# Recognizing a Charged Surface on the Ribonuclease P Protein

A surface that mixes exposed charges with nonpolar patches poses a double problem. A binder must cover the nonpolar groups while compensating any charged group that it deprives of water. The protein component of ribonuclease P from Flavobacteriaceae presents such a site, where helices, strands and loops bring lysines, arginines and a glutamate alongside aliphatic and aromatic side chains.

Target sequence: MNKLKGKENIASLFESGKRLSEYPLRLYYKKADELAFGVSVGKRRFPLAVDRNKIKRLLRVGVKKHLSKPLENYECHHFHIMVMFIGNATPKMSELDVVFKTLAIELKKLLI

The starting design is a 70-residue minibinder: QSKYDIEAEREFNGILYSLLRDKKTGKYVIEEDENGKKTQFSVAEDKDDAWIIMFEYLVEKGWEKYLEQQ

Folding the sequences together gives this model.
């Protein structure tokens, strides 16, 4: 799984990227020359780093399982993607799996 | 001369938000400047994480709503 890197790529994604929302996730995406992923968790809702790091780990598992692995074979349809957690409580992985599956369906529509 | 390199600046709703990198430590700081009243907090040592955290913070402060109004 390629990690989203570079200040211009990150800024561009938040400023002009398209959005998909499926609570408790918000996904920012923009067409790019590579498939790369980032994850984020707001410090305001989760002031403790241990909680943010736990949520980030769960997001990375979901991204790898539901987004990165299924999309890696579509080389002609590359995206920069940021997955932001916007929920108010630490999620369960089972909850995230359902939400990621919905987001993956929406992203696949963009490939066709 | 200056303690920080300025990595990014974004201004909206009367506050200037800056992402700063301490030249000596390499640590990243977000600064809010509201009419000269400055508040800072540390966010990361990694550059890409710092840029992500900057935009996470701007979004929490209303950045998306501001962009929609422009």
């Amino acid at each position: 799984m390629n990690k989203l890197k570079g200040k211009e790529n990150i800024a561009s994604l938040f400023e002009s990227g398209k959005r998909l929302s499926e609570y408790p996730l918000r996904l920012y995406y923009k067409k790019a020359d590579e498939l790369a992923f980032g994850v984020s968790v707001g410090k305001r809702r989760f002031p403790l780093a241990v909680d943010r790091n736990k949520i980030k780990r769960l997001l990375r598992v979901g991204v790898k399982k539901h987004l990165s692995k299924p999309l890696e074979n579509y080389e002609c349809h590359h995206f920069h993607i940021m997955v932001m957690f916007i929920g108010n409580a630490t999620p369960k992985m089972s909850e995230l799996d359902v939400v990621f599956k919905t987001l993956a369906i929406e992203l696949k529509k963009l490939l066709i | 001369q200056s303690k920080y390199d300025i990595e990014a600046e974004r201004e909206f709703n009367g506050i200037l938000y800056s992402l700063l990198r301490d030249k000596k430590t390499g640590k990243y700081v977000i600064e809010e400047d509201e009419n000269g009243k400055k508040t800072q907090f540390s966010v990361a040592e990694d550059k890409d994480d710092a840029w992500i955290i900057m935009f996470e913070y701007l979004v929490e402060k209303g950045w998306e709503k501001y962009l929609e109004q422009q």

All structures and binding effects described here come from a model that predicts structure, and none from experiment. Each variant is made from the best design so far, called the baseline, and compared with it. Mutations are always in the binder.

## 1. Trp51→Arg

Trp51→Arg brings a large predicted loss. In the baseline, this tryptophan on the binder's first helix rests against the target's Lys7, Ile10 and Ala11; with arginine, the binder cannot be placed reliably. A positive charge probably suits neither the nonpolar patch nor the neighboring lysine.

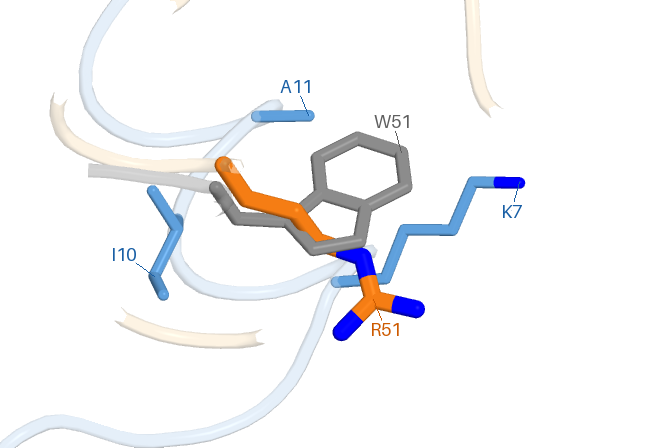
Trp51→Arg, with the old side chain in gray, the new one in orange and target Lys7, Ile10 and Ala11 in blue. These views use one predicted model apiece and draw its polar contacts as dashes; the description keeps to bonds found in a majority of the models.

## 2. Trp51→Val

Trp51→Val leaves predicted binding about the same, so tryptophan stays. Valine still meets target Lys7 and Ile10, though not Ala11. Elsewhere, a backbone hydrogen bond links binder Glu7 to target Lys7, and binder Lys61 no longer lies near the like charge of target Arg44. A small nonpolar group apparently suffices here, perhaps helped by these adjustments.

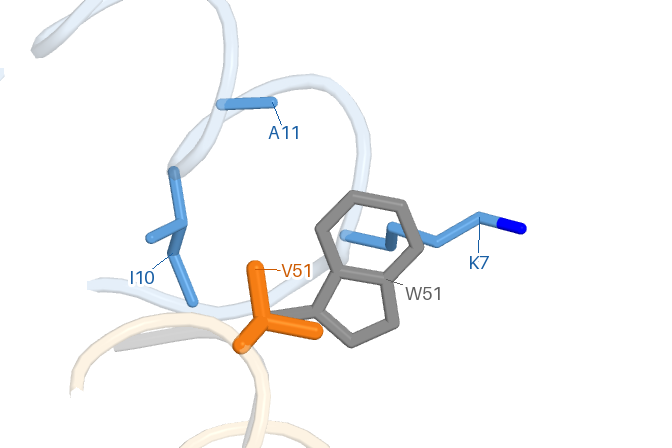
Trp51→Val beside target Lys7, Ile10 and Ala11.

## 3. Glu68→Tyr

The Glu68→Tyr variant is far inferior by the score. The glutamate, on the second helix, forms a salt bridge with target Arg19 that a neutral phenol cannot reproduce. Either the missing charge or the added bulk may be responsible, since no dependable arrangement of the complex emerges to distinguish them.

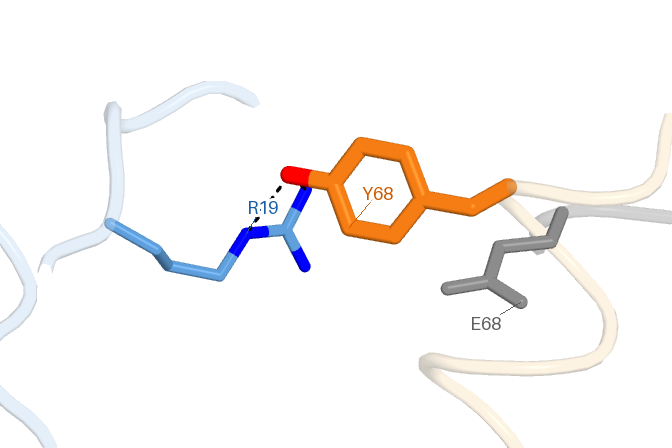
Glu68→Tyr with target Arg19.

## 4. Arg10→Tyr

Arg10→Tyr is predicted to weaken binding. The arginine reaches from the binder's first strand to pair with target Glu15, whereas the variant's position on the target is uncertain. Tyrosine can donate a hydrogen bond but offers no countercharge, which may be what this carboxylate needs.

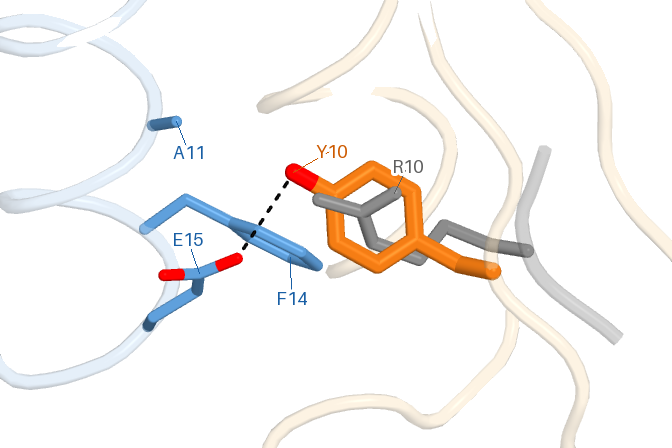
Arg10→Tyr near target Ala11, Phe14 and Glu15.

## 5. Lys47→Glu

Lys47→Glu yields a predicted gain and enters the baseline. The lysine, on the first helix, has no persistent contact with the target, and the glutamate only grazes target Lys7. Charges interact at a distance, so replacing repulsion with attraction plausibly helps even without close packing.

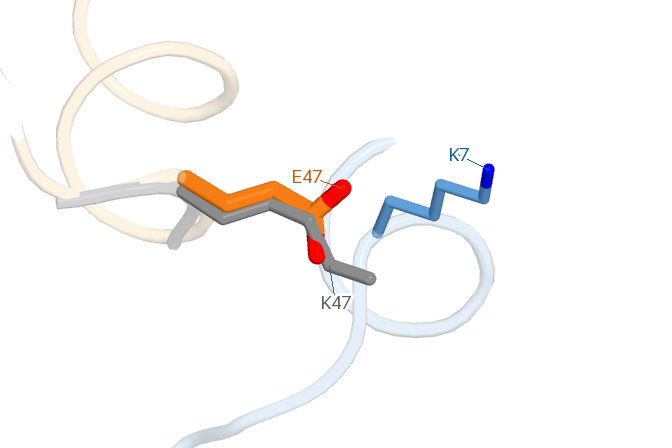
Lys47→Glu with target Lys7.

## 6. Phe55→His

A large predicted loss follows Phe55→His. The phenyl ring projects from the first helix onto target Ala11, Phe14 and Glu15, and with histidine the model finds no convincing complex. The smaller, more polar imidazole is probably a poor cover for this partly nonpolar patch.

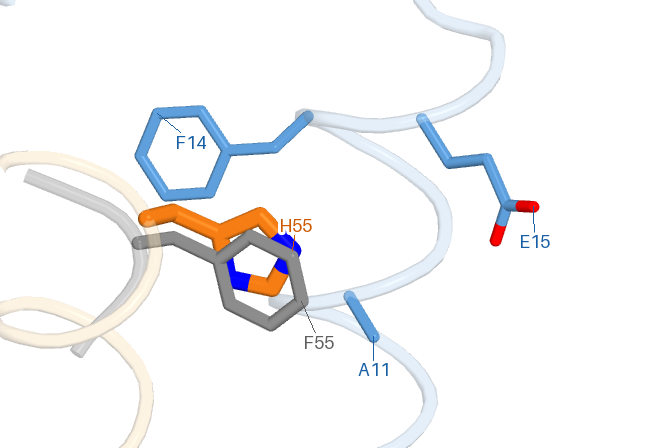
Phe55→His beside target Ala11, Phe14 and Glu15.

## 7. Glu64→Asp

Glu64→Asp is predicted to strengthen binding greatly and is carried forward. On the second helix, either acid forms salt bridges with target Arg19 and Arg26, and both hydrogen-bonds to and lies against target Tyr28. The new contact is next door, where binder Trp63 gains a hydrogen bond to the backbone of target Phe14.

Aspartate is shorter by a methylene group and less flexible. It may seat the helix more favorably or lose less freedom on binding, although the contacts alone hardly explain so large an effect.

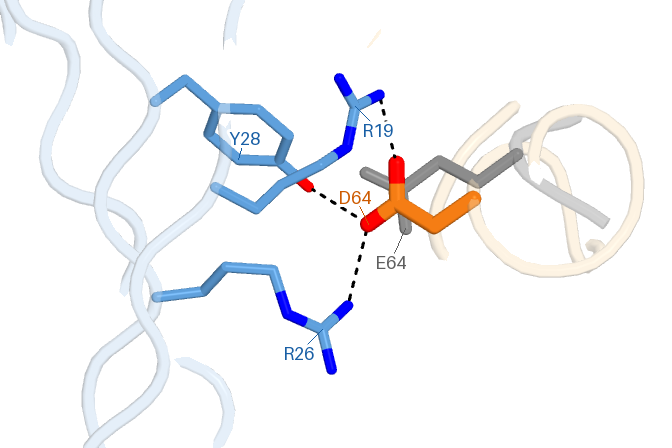
Glu64→Asp among target Arg19, Arg26 and Tyr28.

## 8. Phe55→Met, Glu56→Asn, Val59→Trp and Leu67→Gln

Together, Phe55→Met, Glu56→Asn, Val59→Trp and Leu67→Gln are far inferior by the score. Methionine retains target Phe14 but releases Ala11 and Glu15. Asparagine meets target Met84, giving up the glutamate's contact with Ser40 and its hydrogen bond to the Val41 backbone. Tryptophan lies against target Arg26 where valine touches Met84, and glutamine only brushes target Glu15, on which leucine rests.

Binder Trp63 also loses its hold on target Phe14 and Glu15, and binder Asp64 its hydrogen bond to target Tyr28. No single mutation can be blamed.

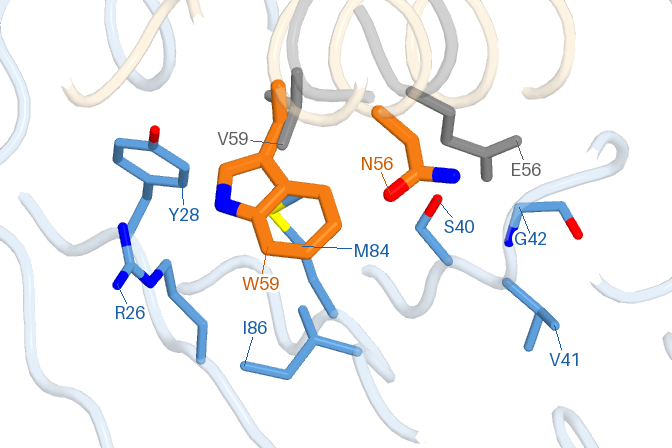
Val59→Trp and Glu56→Asn with target residues including Arg26, Ser40, Val41 and Met84.

## 9. Phe55→Tyr

Phe55→Tyr gives a predicted loss. The ring still covers target Ala11, Phe14 and Glu15, and adds a hydrogen bond to Glu15. Binder Glu68 regains its salt bridge with target Arg19, while binder Trp63 exchanges its hydrogen bond to the target's Phe14 backbone for simple packing. In this setting, the new bonds may not repay that exchange and the cost of dehydrating a hydroxyl.

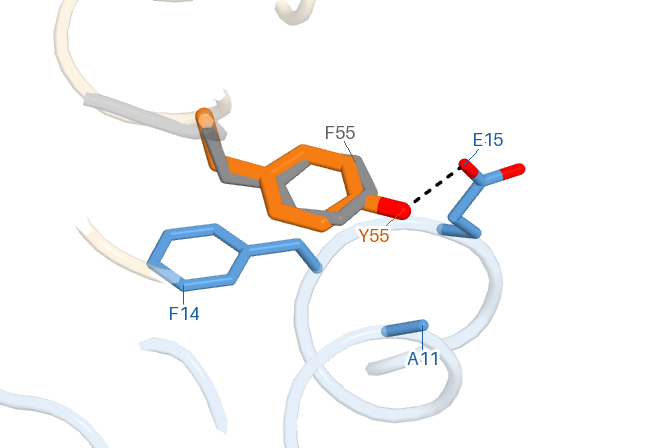
Phe55→Tyr beside target Ala11, Phe14 and Glu15.

## 10. Lys27→Ile

Lys27→Ile is inferior by the score. Neither side chain engages the target from this position on the third strand, yet the hydrogen bond from binder Trp63 to the target's Phe14 backbone disappears. An indirect effect on the binder's shape is possible, but the contacts do not show how.

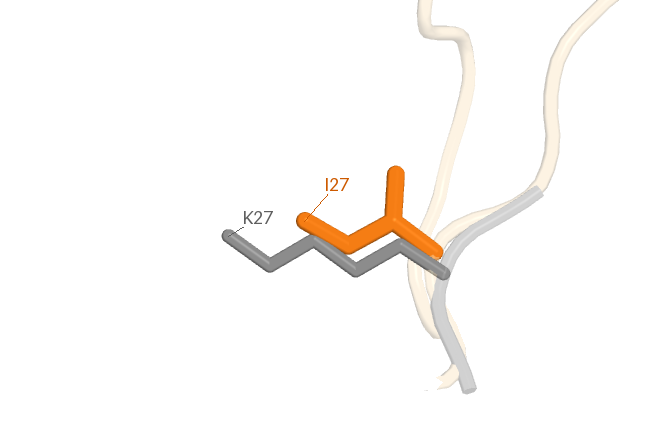
Lys27→Ile, with no target residue near enough to draw.

## 11. Trp63→Tyr

The Trp63→Tyr variant is superior by the score and becomes the baseline. Both rings lie against target Glu15 from the second helix, but tyrosine hydrogen-bonds to that glutamate, whereas tryptophan bonds to the backbone of target Phe14. A charged carboxylate may be the better partner, provided the donor reaches it at a favorable angle.

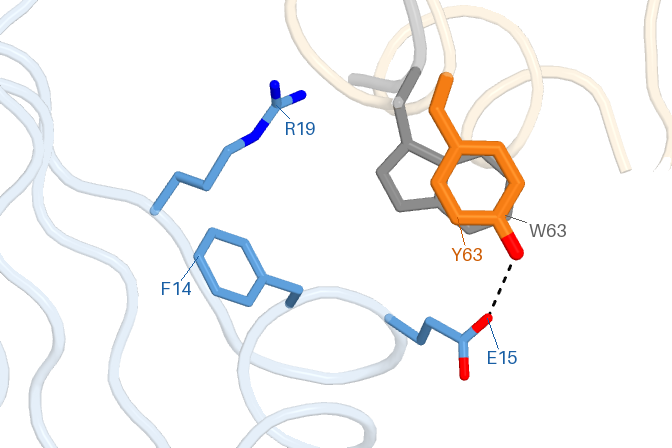
Trp63→Tyr with target Phe14, Glu15 and Arg19.

## 12. Phe55→Thr

Phe55→Thr is predicted to weaken binding severely. Without the ring that spans target Ala11, Phe14 and Glu15, the binder has no well-defined placement. Threonine is short and polar, and the result, like that for histidine, suggests a need for a broad nonpolar face.

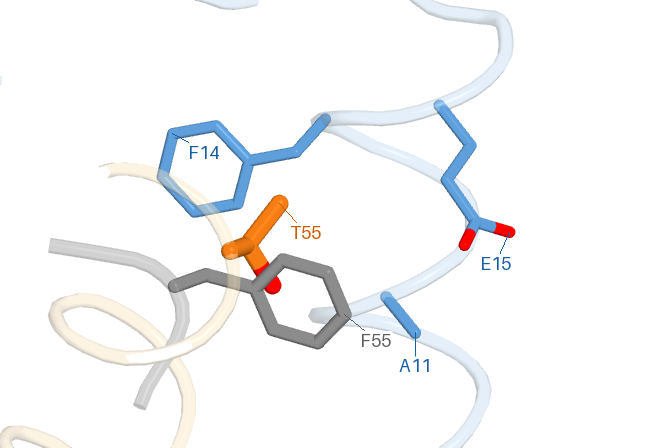
Phe55→Thr beside target Ala11, Phe14 and Glu15.

## 13. Arg10→Thr, Glu60→Tyr, Tyr63→His and Glu68→Arg

Combining Arg10→Thr, Glu60→Tyr, Tyr63→His and Glu68→Arg produces a large predicted loss. Target Glu15 loses both its salt bridge to binder position 10 and its hydrogen bond from position 63, where histidine meets target Phe14 instead. Tyr60 leans on target Arg44, in a loop the glutamate only skims, and position 68 has no lasting contact before or after.

The binder shifts: its Phe55 leaves target Ala11 and Glu15 for Leu13 and Tyr28, and its Glu56 bonds to target Ser40 in place of the Val41 backbone. Weaker anchoring at Glu15 could explain the slip, though the mutations' effects cannot be separated.

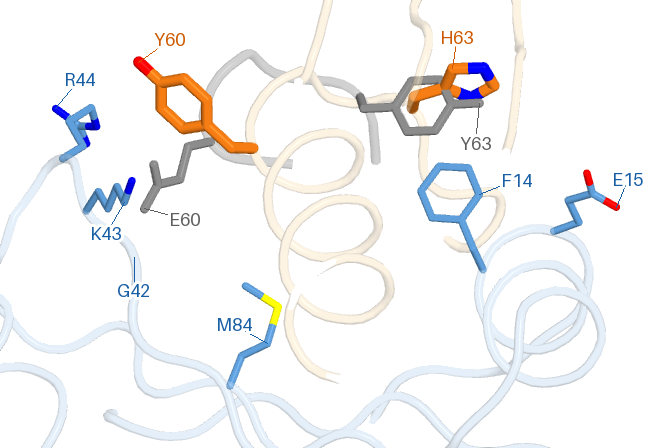
Glu60→Tyr and Tyr63→His with target residues including Phe14, Glu15 and Arg44.

## 14. Ile53→Ala

With Ile53→Ala, binding is predicted to weaken. Neither residue makes sustained contact with the target, so the interface offers no explanation. The larger side chain may support the first helix within the binder's own fold.

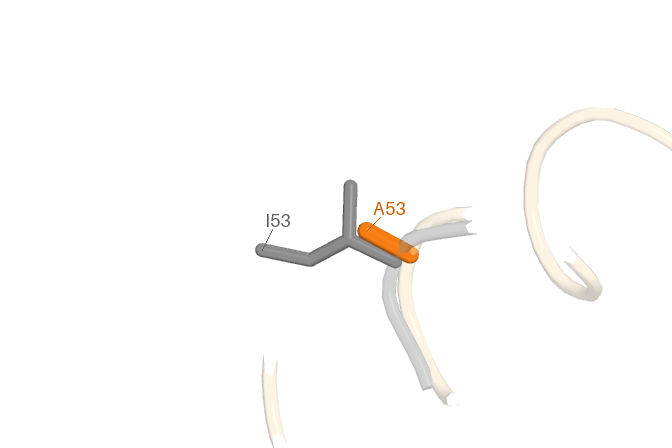
Ile53→Ala, with no target residue within drawing range.

## 15. Arg10→Leu

Arg10→Leu is far inferior by the score. Leucine forfeits the salt bridge to target Glu15 and finds no other partner. Binder Phe55 moves from target Ala11 and Glu15 to Tyr28 and Met82, binder Leu58 meets target Phe14, and binder Asp48 leaves target Ile10. Such rearrangement after one mutation suggests that the ion pair helps keep the surfaces aligned.

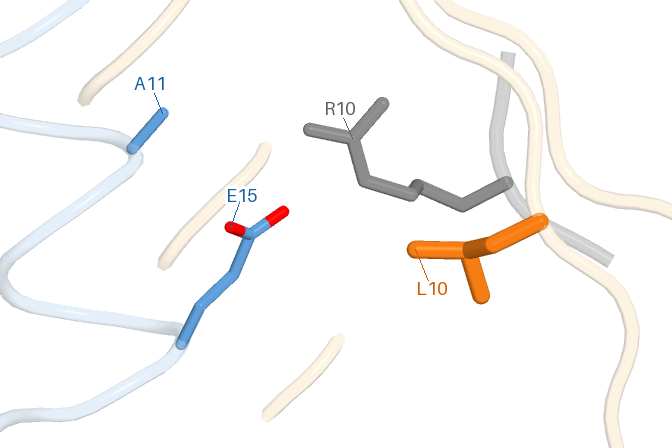
Arg10→Leu near target Ala11 and Glu15.

## 16. Ala8→Lys, Ala44→Ser, Met54→Phe and Phe55→Tyr

Ala8→Lys, Ala44→Ser, Met54→Phe and Phe55→Tyr jointly give a predicted gain, and all four enter the baseline. Lys8, on the first strand, just reaches target Glu15, which alanine does not. Positions 44, on the fourth strand, and 54, on the first helix, remain without stable target contacts. Tyr55 preserves the ring's packing and adds a hydrogen bond to target Glu15.

Phe55→Tyr alone is unfavorable in variant 9, so context appears to matter. The accompanying mutations, or the Tyr63 now present, may accommodate the hydroxyl, or other benefits may simply outweigh its cost.

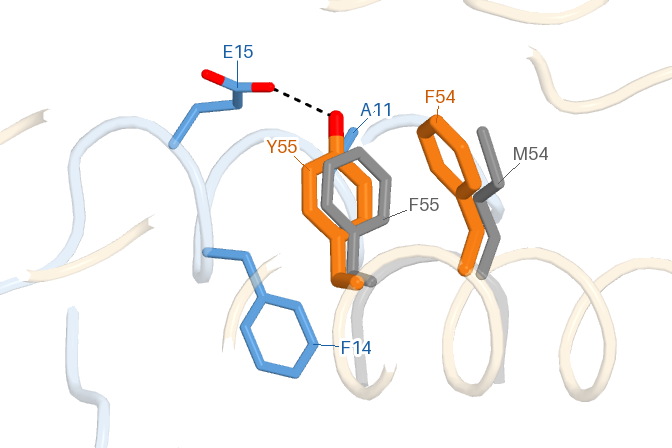
Phe55→Tyr and Met54→Phe with target Ala11, Phe14 and Glu15.

## 17. Arg10→Val, Glu47→Ser, Asp48→Asn and Tyr55→Asn

The set Arg10→Val, Glu47→Ser, Asp48→Asn and Tyr55→Asn is predicted to weaken binding greatly. Valine and serine abandon the baseline's salt bridges to target Glu15 and Lys7, respectively. Asn48 keeps the hydrogen bond to the target's Gly6 backbone and adds one to that of Leu4, but leaves Ile10. Asn55 touches target Ala11 and Phe14 and no longer Glu15.

The binder's Glu7, Tyr63 and Asp64 also lose their polar links to target Lys7, Glu15 and Arg26, respectively, although binder Glu68 pairs with target Arg19. The net erosion of charge pairing probably contributes, with no one mutation isolated as the cause.

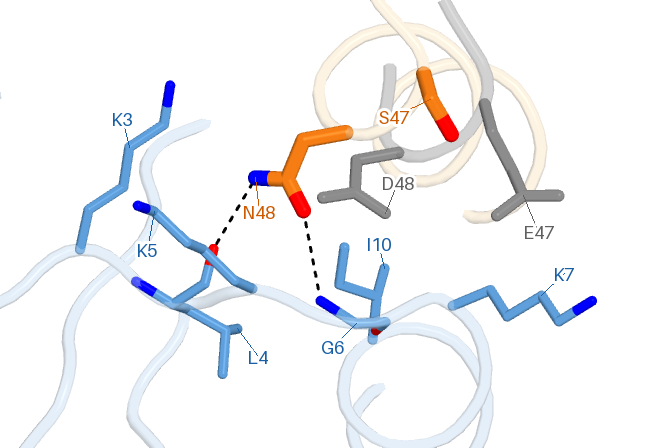
Asp48→Asn and Glu47→Ser alongside target Lys3 through Lys7 and Ile10.

## 18. Tyr63→Leu

Tyr63→Leu is about level by the score, and the baseline keeps tyrosine. Leucine neither bonds to nor rests on target Glu15, while binder Arg10 gains packing against that residue. This may compensate, or the tyrosine's hydrogen bond may be dispensable now that the glutamate has other partners.

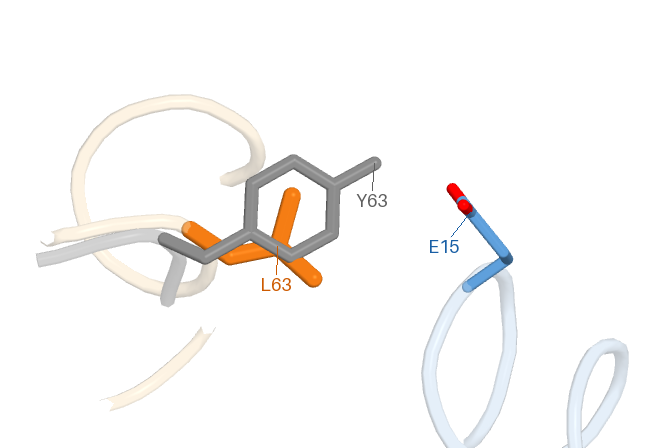
Tyr63→Leu with target Glu15.

## What the site asks of a binder

The best design is variant 16, a large predicted gain over the start, with a confidently modelled interface. It carries Ala8→Lys, Ala44→Ser, Lys47→Glu, Met54→Phe, Phe55→Tyr, Trp63→Tyr and Glu64→Asp.

Final sequence: QSKYDIEKEREFNGILYSLLRDKKTGKYVIEEDENGKKTQFSVSEDEDDAWIIFYEYLVEKGYDKYLEQQ

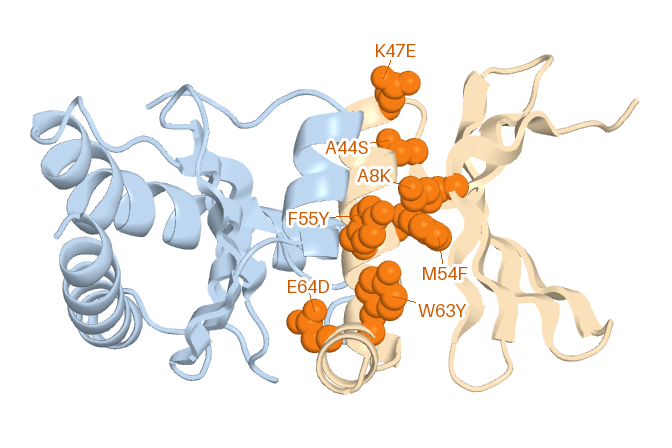
The final complex, with the target in pale blue, the binder in pale orange and side chains that differ from the start as orange spheres.

The predictions favor aromatic packing framed by complementary charges. Binder position 55 is best served by phenylalanine or, in a suitable background, tyrosine, lying across target Ala11, Phe14 and Glu15. That glutamate calls for a countercharge from binder Arg10. At position 63, tyrosine is preferred to tryptophan, although leucine does about as well in the final setting.

The target's basic residues favor acids: aspartate over glutamate at binder position 64, facing Arg19, Arg26 and Tyr28, and glutamate at 47, facing Lys7. Position 51 accepts nonpolar groups as different as tryptophan and valine. Binder Asp48 and Glu56 bond to the backbone of target loops, while binder Ile52 and Val59 cover target methionines, though none of these is tested alone.

The predictions argue against arginine at 51, small polar residues at 55, uncharged replacements at 10 and tyrosine at 68. They also favor keeping binder Lys27 and Ile53, which appear to matter without directly engaging the target.